# Mutating a Nanobody Against a DUF4115 Domain-Containing Protein

Target, a DUF4115 domain-containing protein from a Planctomycetota bacterium: MTPSLDPPIRAPSTVMEGGTLVVETAAGVKEVTIAIPGGGTRRVRVSNGRAEFLLPPGVRGGTPIFVGDGTKPVPFTTTVMVVGSP

Starting nanobody, numbered sequentially along the chain: QVQLQESGGGLVQAGGSLRLSCAASGSIASLDVVGWYRQAPGKQRELVAHSIGGDLTYYADSVKGRFTISRDNAKNTVYLQMNSLKPEDTAVYYCNAIALDPDFKLTHYWGQGTQVTVSS

Every structure and outcome described here was predicted by computation rather than measured.

## 1. Pro102 to Ser and Phe104 to Ile

With Pro102 changed to Ser and Phe104 to Ile, predicted binding weakened relative to the starting design. In CDR3, Phe104 had packed against target Thr33, Ile34, Ala35, Phe66, Val67, Gly68, Pro75 and Thr77, while making a backbone hydrogen bond with target Thr41. Ile104 kept only Thr33, Gly68 and Pro75, suggesting that it could not replace the broad ring. Ser102 also lost proline's faint contacts, and the starting design remained the running best.

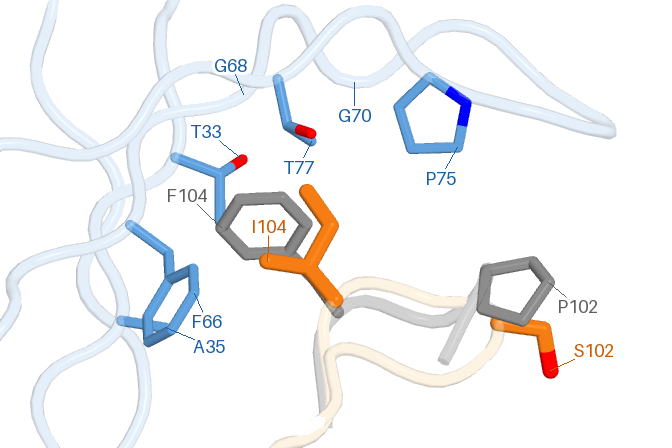
Pro102 to Ser and Phe104 to Ile near target Thr33, Phe66 and Pro75, with old side chains gray, new ones orange and target residues blue. Each close-up shows one of several predicted models, with close polar atoms joined by dashes; a bond that most other predictions lack is treated as absent in the text.

## 2. Pro102 to Leu and Asp103 to Tyr

When Pro102 to Leu and Asp103 to Tyr were put into CDR3, predicted affinity fell. Leu102, like proline, only grazed the target around Pro73 and Pro75. Tyr103 lost aspartate's slight contact with target Lys72, and binder Phe104 slipped off target Pro75. The mutations may have disturbed the loop's shape.

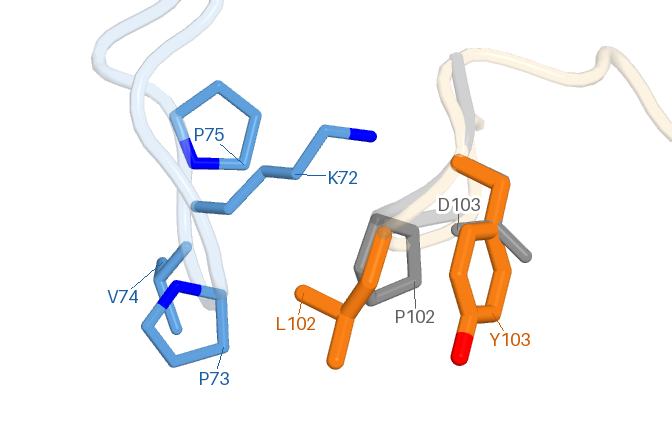
Pro102 to Leu and Asp103 to Tyr beside target Lys72, Pro73, Val74 and Pro75.

## 3. Asp32 to Met and Tyr58 to Leu

Once Asp32 became Met and Tyr58 became Leu, the binder was predicted to grip far more loosely than the running best. Asp32 in CDR1 had rested on target Phe66, and Tyr58 in CDR2 had covered target Gly61, Gly62 and Met81. Glycines leave backbone exposed, which a flat ring can cover well. The mutant could not be placed reliably on the target, so its contacts were unknown.

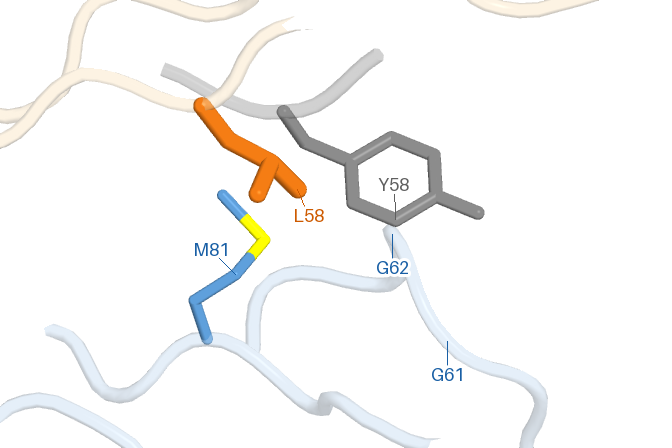
Tyr58 to Leu beside target Gly61, Gly62 and Met81.

## 4. Leu100 to Ile and Leu106 to Pro

Engineered into the running best, Leu100 to Ile and Leu106 to Pro greatly loosened predicted binding. Within CDR3, Leu100 had touched target Phe66 and Thr77, while Leu106 lay across target Ala35, Ile36, Pro37 and Phe66. No dependable complex emerged. Proline shortens the side chain's reach and constrains the backbone, which may have hurt, although Ile100 could also have contributed.

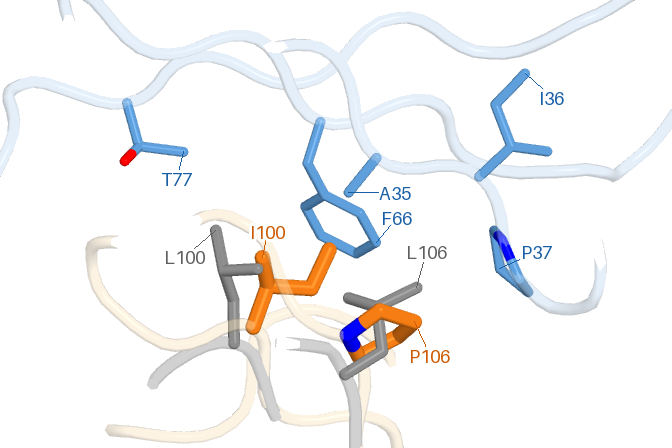
Leu100 to Ile and Leu106 to Pro, overlaid on the earlier pose, near target Ala35, Pro37, Phe66 and Thr77.

## 5. Leu100 to Phe and Pro102 to Thr

The mutant with Leu100 to Phe and Pro102 to Thr looked, in the prediction, like a worse binder than the running best. Phe100 met the same target residues as leucine, Phe66 and Thr77, and Thr102 settled against target Pro73. These contacts did not explain the decline.

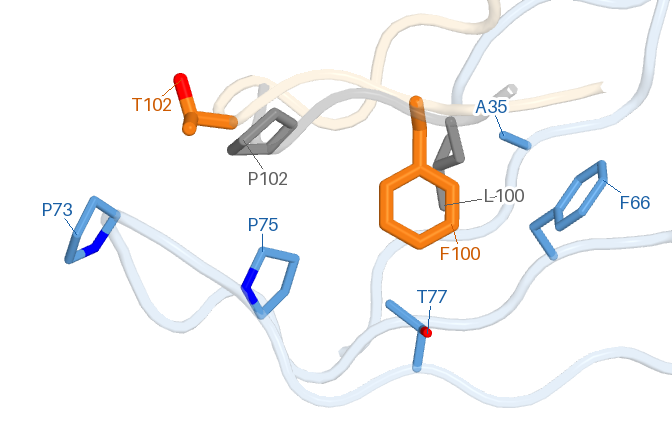
Leu100 to Phe and Pro102 to Thr near target Phe66, Pro73 and Thr77.

## 6. Asp32 to Val and His108 to Trp

The mutant carrying Asp32 to Val and His108 to Trp seemed, by computation, to bind far less strongly than the running best. His108, late in CDR3, had only brushed target Pro37. Tryptophan may have been too bulky there, or branched valine ill suited to aspartate's place against target Phe66. Without a trustworthy binding arrangement, neither idea could be checked.

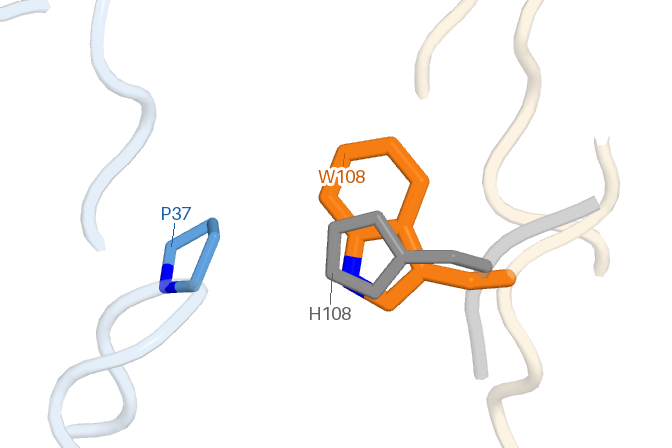
His108 to Trp, overlaid on the earlier pose, beside target Pro37.

## 7. Asp32 to Tyr and Pro102 to Ile

With Asp32 changed to Tyr and Pro102 to Ile, predicted binding weakened. Tyr32 still packed against target Phe66, and Ile102 skimmed target Pro73 and Pro75 as proline had. The larger side chains found no new partners, and the reason for the loss was unclear.

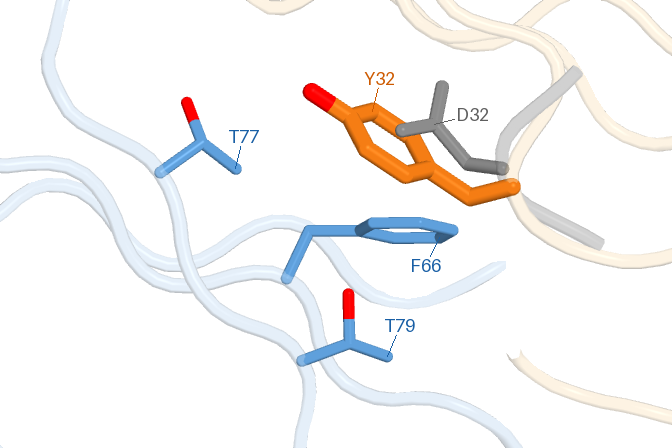
Asp32 to Tyr near target Phe66, Thr77 and Thr79.

## 8. His50 to Val and Thr57 to Met

When His50 to Val and Thr57 to Met were put into CDR2, predicted affinity fell sharply. His50 had hydrogen-bonded to the backbone of target Gly62, whereas Thr57 had scarcely reached target Met81. Valine's side chain cannot make that bond, a plausible cause, but the mutant's position on the target was too uncertain to confirm it.

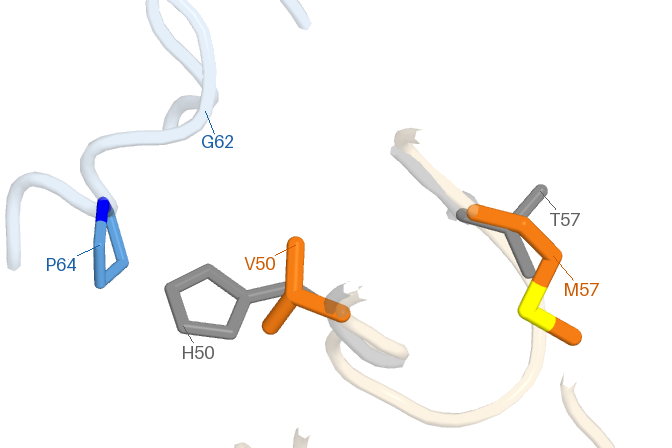
His50 to Val and Thr57 to Met, overlaid on the earlier pose, near target Gly62 and Pro64.

## 9. Ile52 to Leu and Leu56 to Arg

Once Ile52 became Leu and Leu56 became Arg, the binder was predicted to grip more tightly than the running best. In CDR2, Leu52 preserved isoleucine's packing on target Thr79 and Met81. Leu56 had simply leaned on target Ser13, but Arg56 hydrogen-bonded to the backbones of both Ser13 and Thr79. Arginine's long reach and multiple donors suit exposed carbonyls and may explain the gain, although it was not tested alone. Both mutations were carried forward.

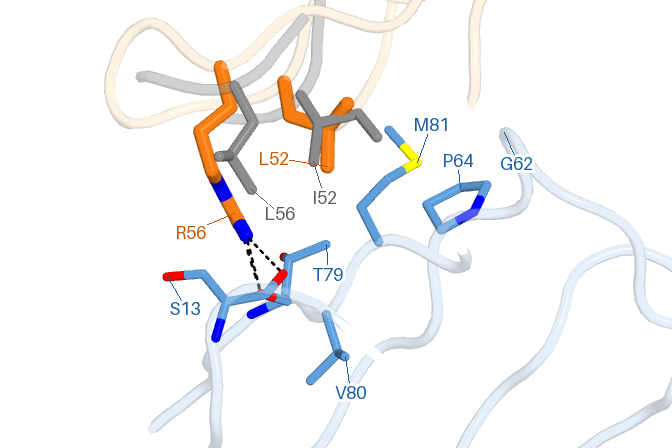
Ile52 to Leu and Leu56 to Arg near target Ser13, Thr79 and Met81.

## 10. Leu52 to Pro and Pro102 to Ala

Engineered into the running best, Leu52 to Pro and Pro102 to Ala greatly loosened predicted binding. Pro52 retained target Thr79 but lost Met81, suggesting that this site needed a longer hydrophobic side chain. Ala102 stayed in marginal contact with target Pro73 and Pro75, though removing proline may also have relaxed CDR3.

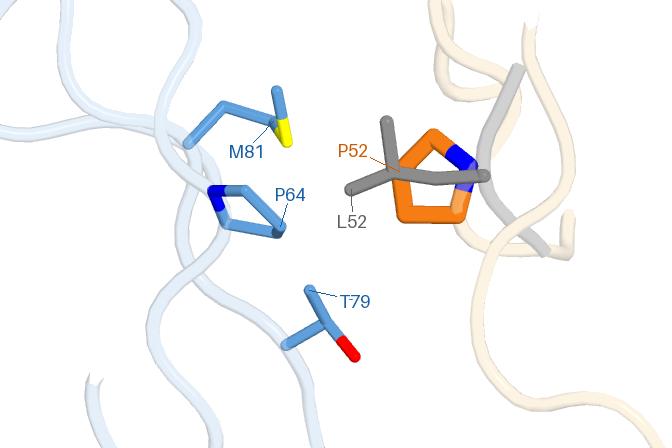
Leu52 to Pro near target Pro64, Thr79 and Met81.

## 11. Ile98 to Gly and Leu106 to Phe

The mutant with Ile98 to Gly and Leu106 to Phe looked, in the prediction, like a worse binder than the running best. Gly98 in CDR3 gave up isoleucine's contact with target Phe66, as did the unchanged binder Val33. Phe106 kept target Pro37 and Phe66 but lost Ala35 and Ile36. Binder Leu52 gained target Pro64, apparently too little to offset the thinner hydrophobic cover.

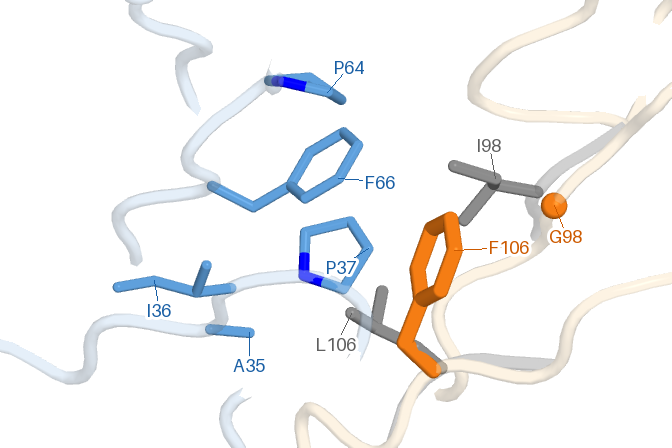
Ile98 to Gly and Leu106 to Phe near target Ala35, Ile36, Pro37 and Phe66.

## 12. Asp32 to Asn and Leu52 to Phe

The mutant carrying Asp32 to Asn and Leu52 to Phe seemed, by computation, to bind more strongly than the running best. Phe52 kept target Thr79 and Met81 and extended to Pro64, which binder Ile98 now touched too. Asn32 stayed on target Phe66 without aspartate's charge. Broader nonpolar packing, a neutral neighbor for that ring, or both could have helped. This mutant became the running best.

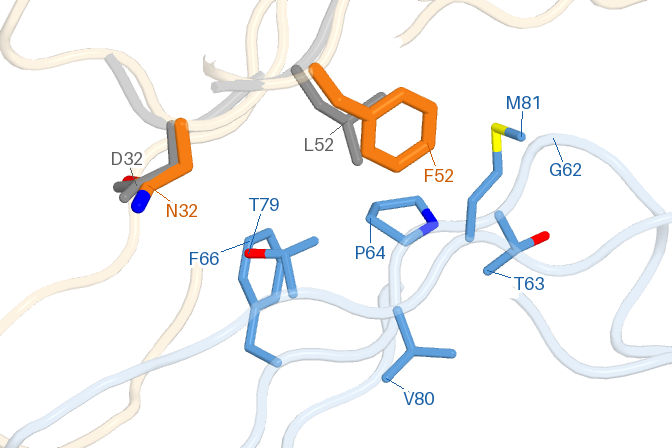
Asp32 to Asn and Leu52 to Phe near target Pro64, Phe66, Thr79 and Met81.

## 13. Gly54 to Asp and His108 to Leu

With Gly54 changed to Asp and His108 to Leu, predicted binding improved. Neither glycine nor aspartate at CDR2 position 54 contacted the target consistently. His108 by now packed on target Pro37; Leu108 did likewise, and binder Ile98 joined it. Leucine may have suited proline's nonpolar ring better, though an indirect effect of Asp54 remained possible. Both mutations were kept.

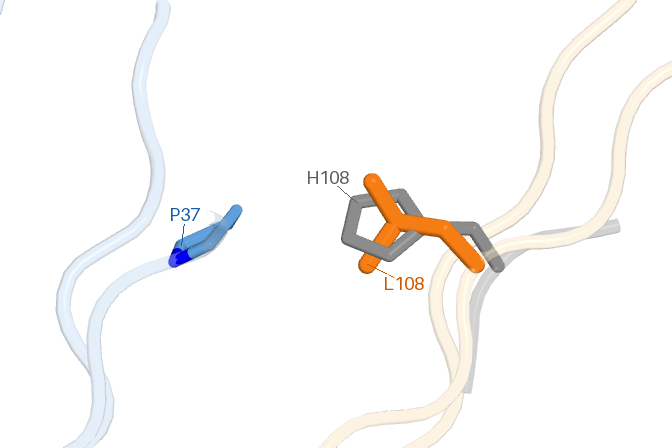
His108 to Leu beside target Pro37.

## 14. Tyr58 to Ser and Phe104 to Leu

When Tyr58 to Ser and Phe104 to Leu were put into the binder, predicted affinity fell steeply. Ser58 hydrogen-bonded to the backbone of target Gly62 but lost tyrosine's packing across Gly61, Gly62 and Met81. Leu104, like isoleucine earlier, retained only target Thr33, Gly68 and Pro75. The new bond, and binder Leu100's contact with target Thr77, apparently could not compensate for the lost rings.

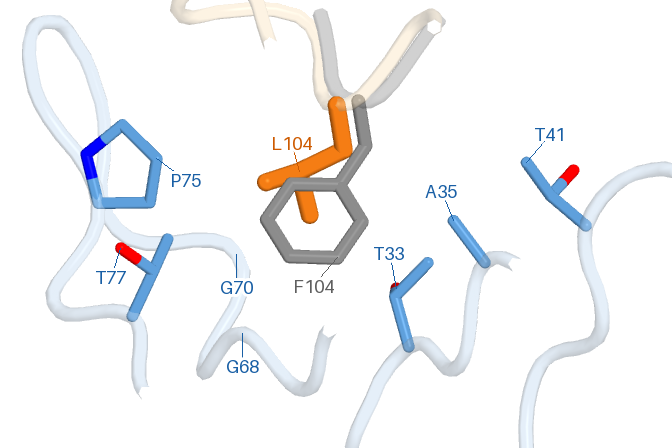
Phe104 to Leu near target Thr33, Thr41, Gly68 and Pro75.

## 15. Phe52 to Leu and Leu106 to Asn

Once Phe52 became Leu and Leu106 became Asn, the binder was predicted to grip far more loosely than the running best. No reliable docked structure resulted. Leu52 had been tolerated earlier, so suspicion fell mainly on polar Asn106, which replaced a leucine lying on the target's hydrophobic Ala35, Ile36, Pro37 and Phe66.

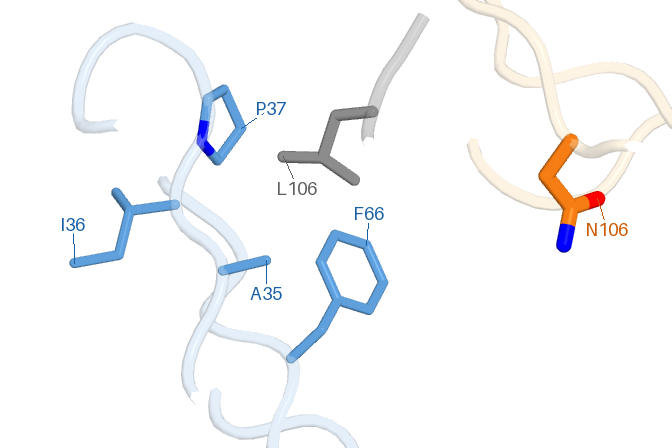
Leu106 to Asn, overlaid on the earlier pose, near target Ala35, Ile36, Pro37 and Phe66.

## 16. Asn32 to Ala and Phe52 to Leu

Engineered into the running best, Asn32 to Ala and Phe52 to Leu loosened predicted binding. Ala32 still touched target Phe66, but Leu52 no longer reached target Pro64, which binder His50 met instead. Binder Tyr58 also lost target Gly61, and binder Phe104 lost target Ile34. The result fitted a preference for Phe52 without excluding a role for Asn32.

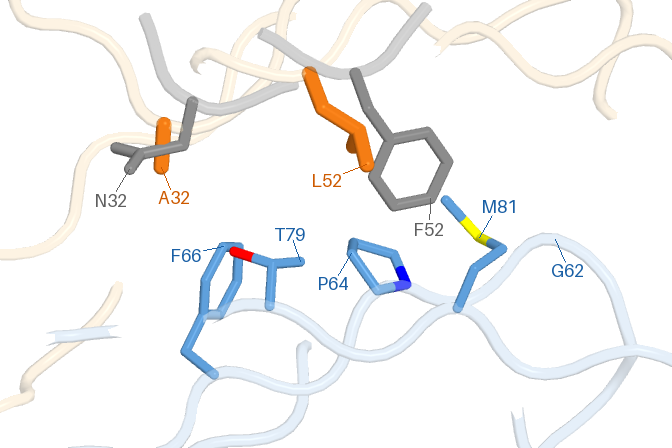
Asn32 to Ala and Phe52 to Leu near target Pro64, Phe66, Thr79 and Met81.

## What the Predictions Favored

Mutant 13 was the best design overall, with a confidently modelled interface and far better predicted binding than the start. It carried Asn32, Phe52, Asp54, Arg56 and Leu108.

Final sequence: QVQLQESGGGLVQAGGSLRLSCAASGSIASLNVVGWYRQAPGKQRELVAHSFGDDRTYYADSVKGRFTISRDNAKNTVYLQMNSLKPEDTAVYYCNAIALDPDFKLTLYWGQGTQVTVSS

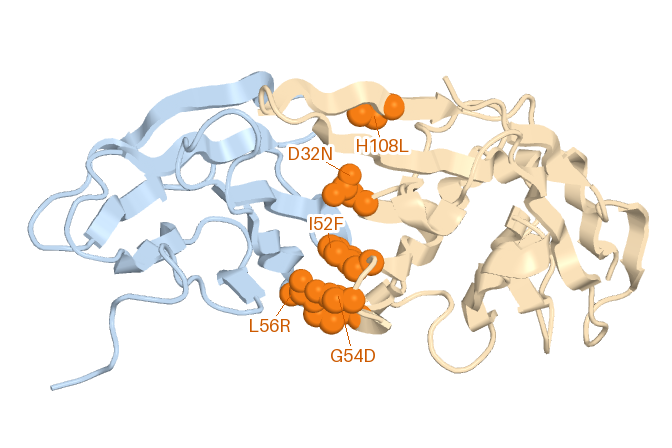
The final complex, with the target pale blue, the binder pale orange and side chains that differ from the start shown as orange spheres.

Because mutations came in pairs, each preference was an inference. In CDR3, the predictions favored aromatic Phe104 spanning the target's strands, with aliphatic Ile98, Leu100, Leu106 and Leu108 covering target Pro37 and Phe66 between them. Compact, neutral Asn32 in CDR1 bordered that patch. In CDR2, they favored rings at 52 and 58, over target Pro64, Met81 and Gly62, and hydrogen-bond donors at 50 and 56 for the target's backbone.

The changes to avoid were replacing the rings at 58 or 104, removing the side chain at 98 or the donor at 50, introducing proline at 52 or 106, and making 106 polar or bulkier. Binder Pro102 also seemed worth keeping despite its slight contact, since every mutant that replaced it was predicted to bind less well.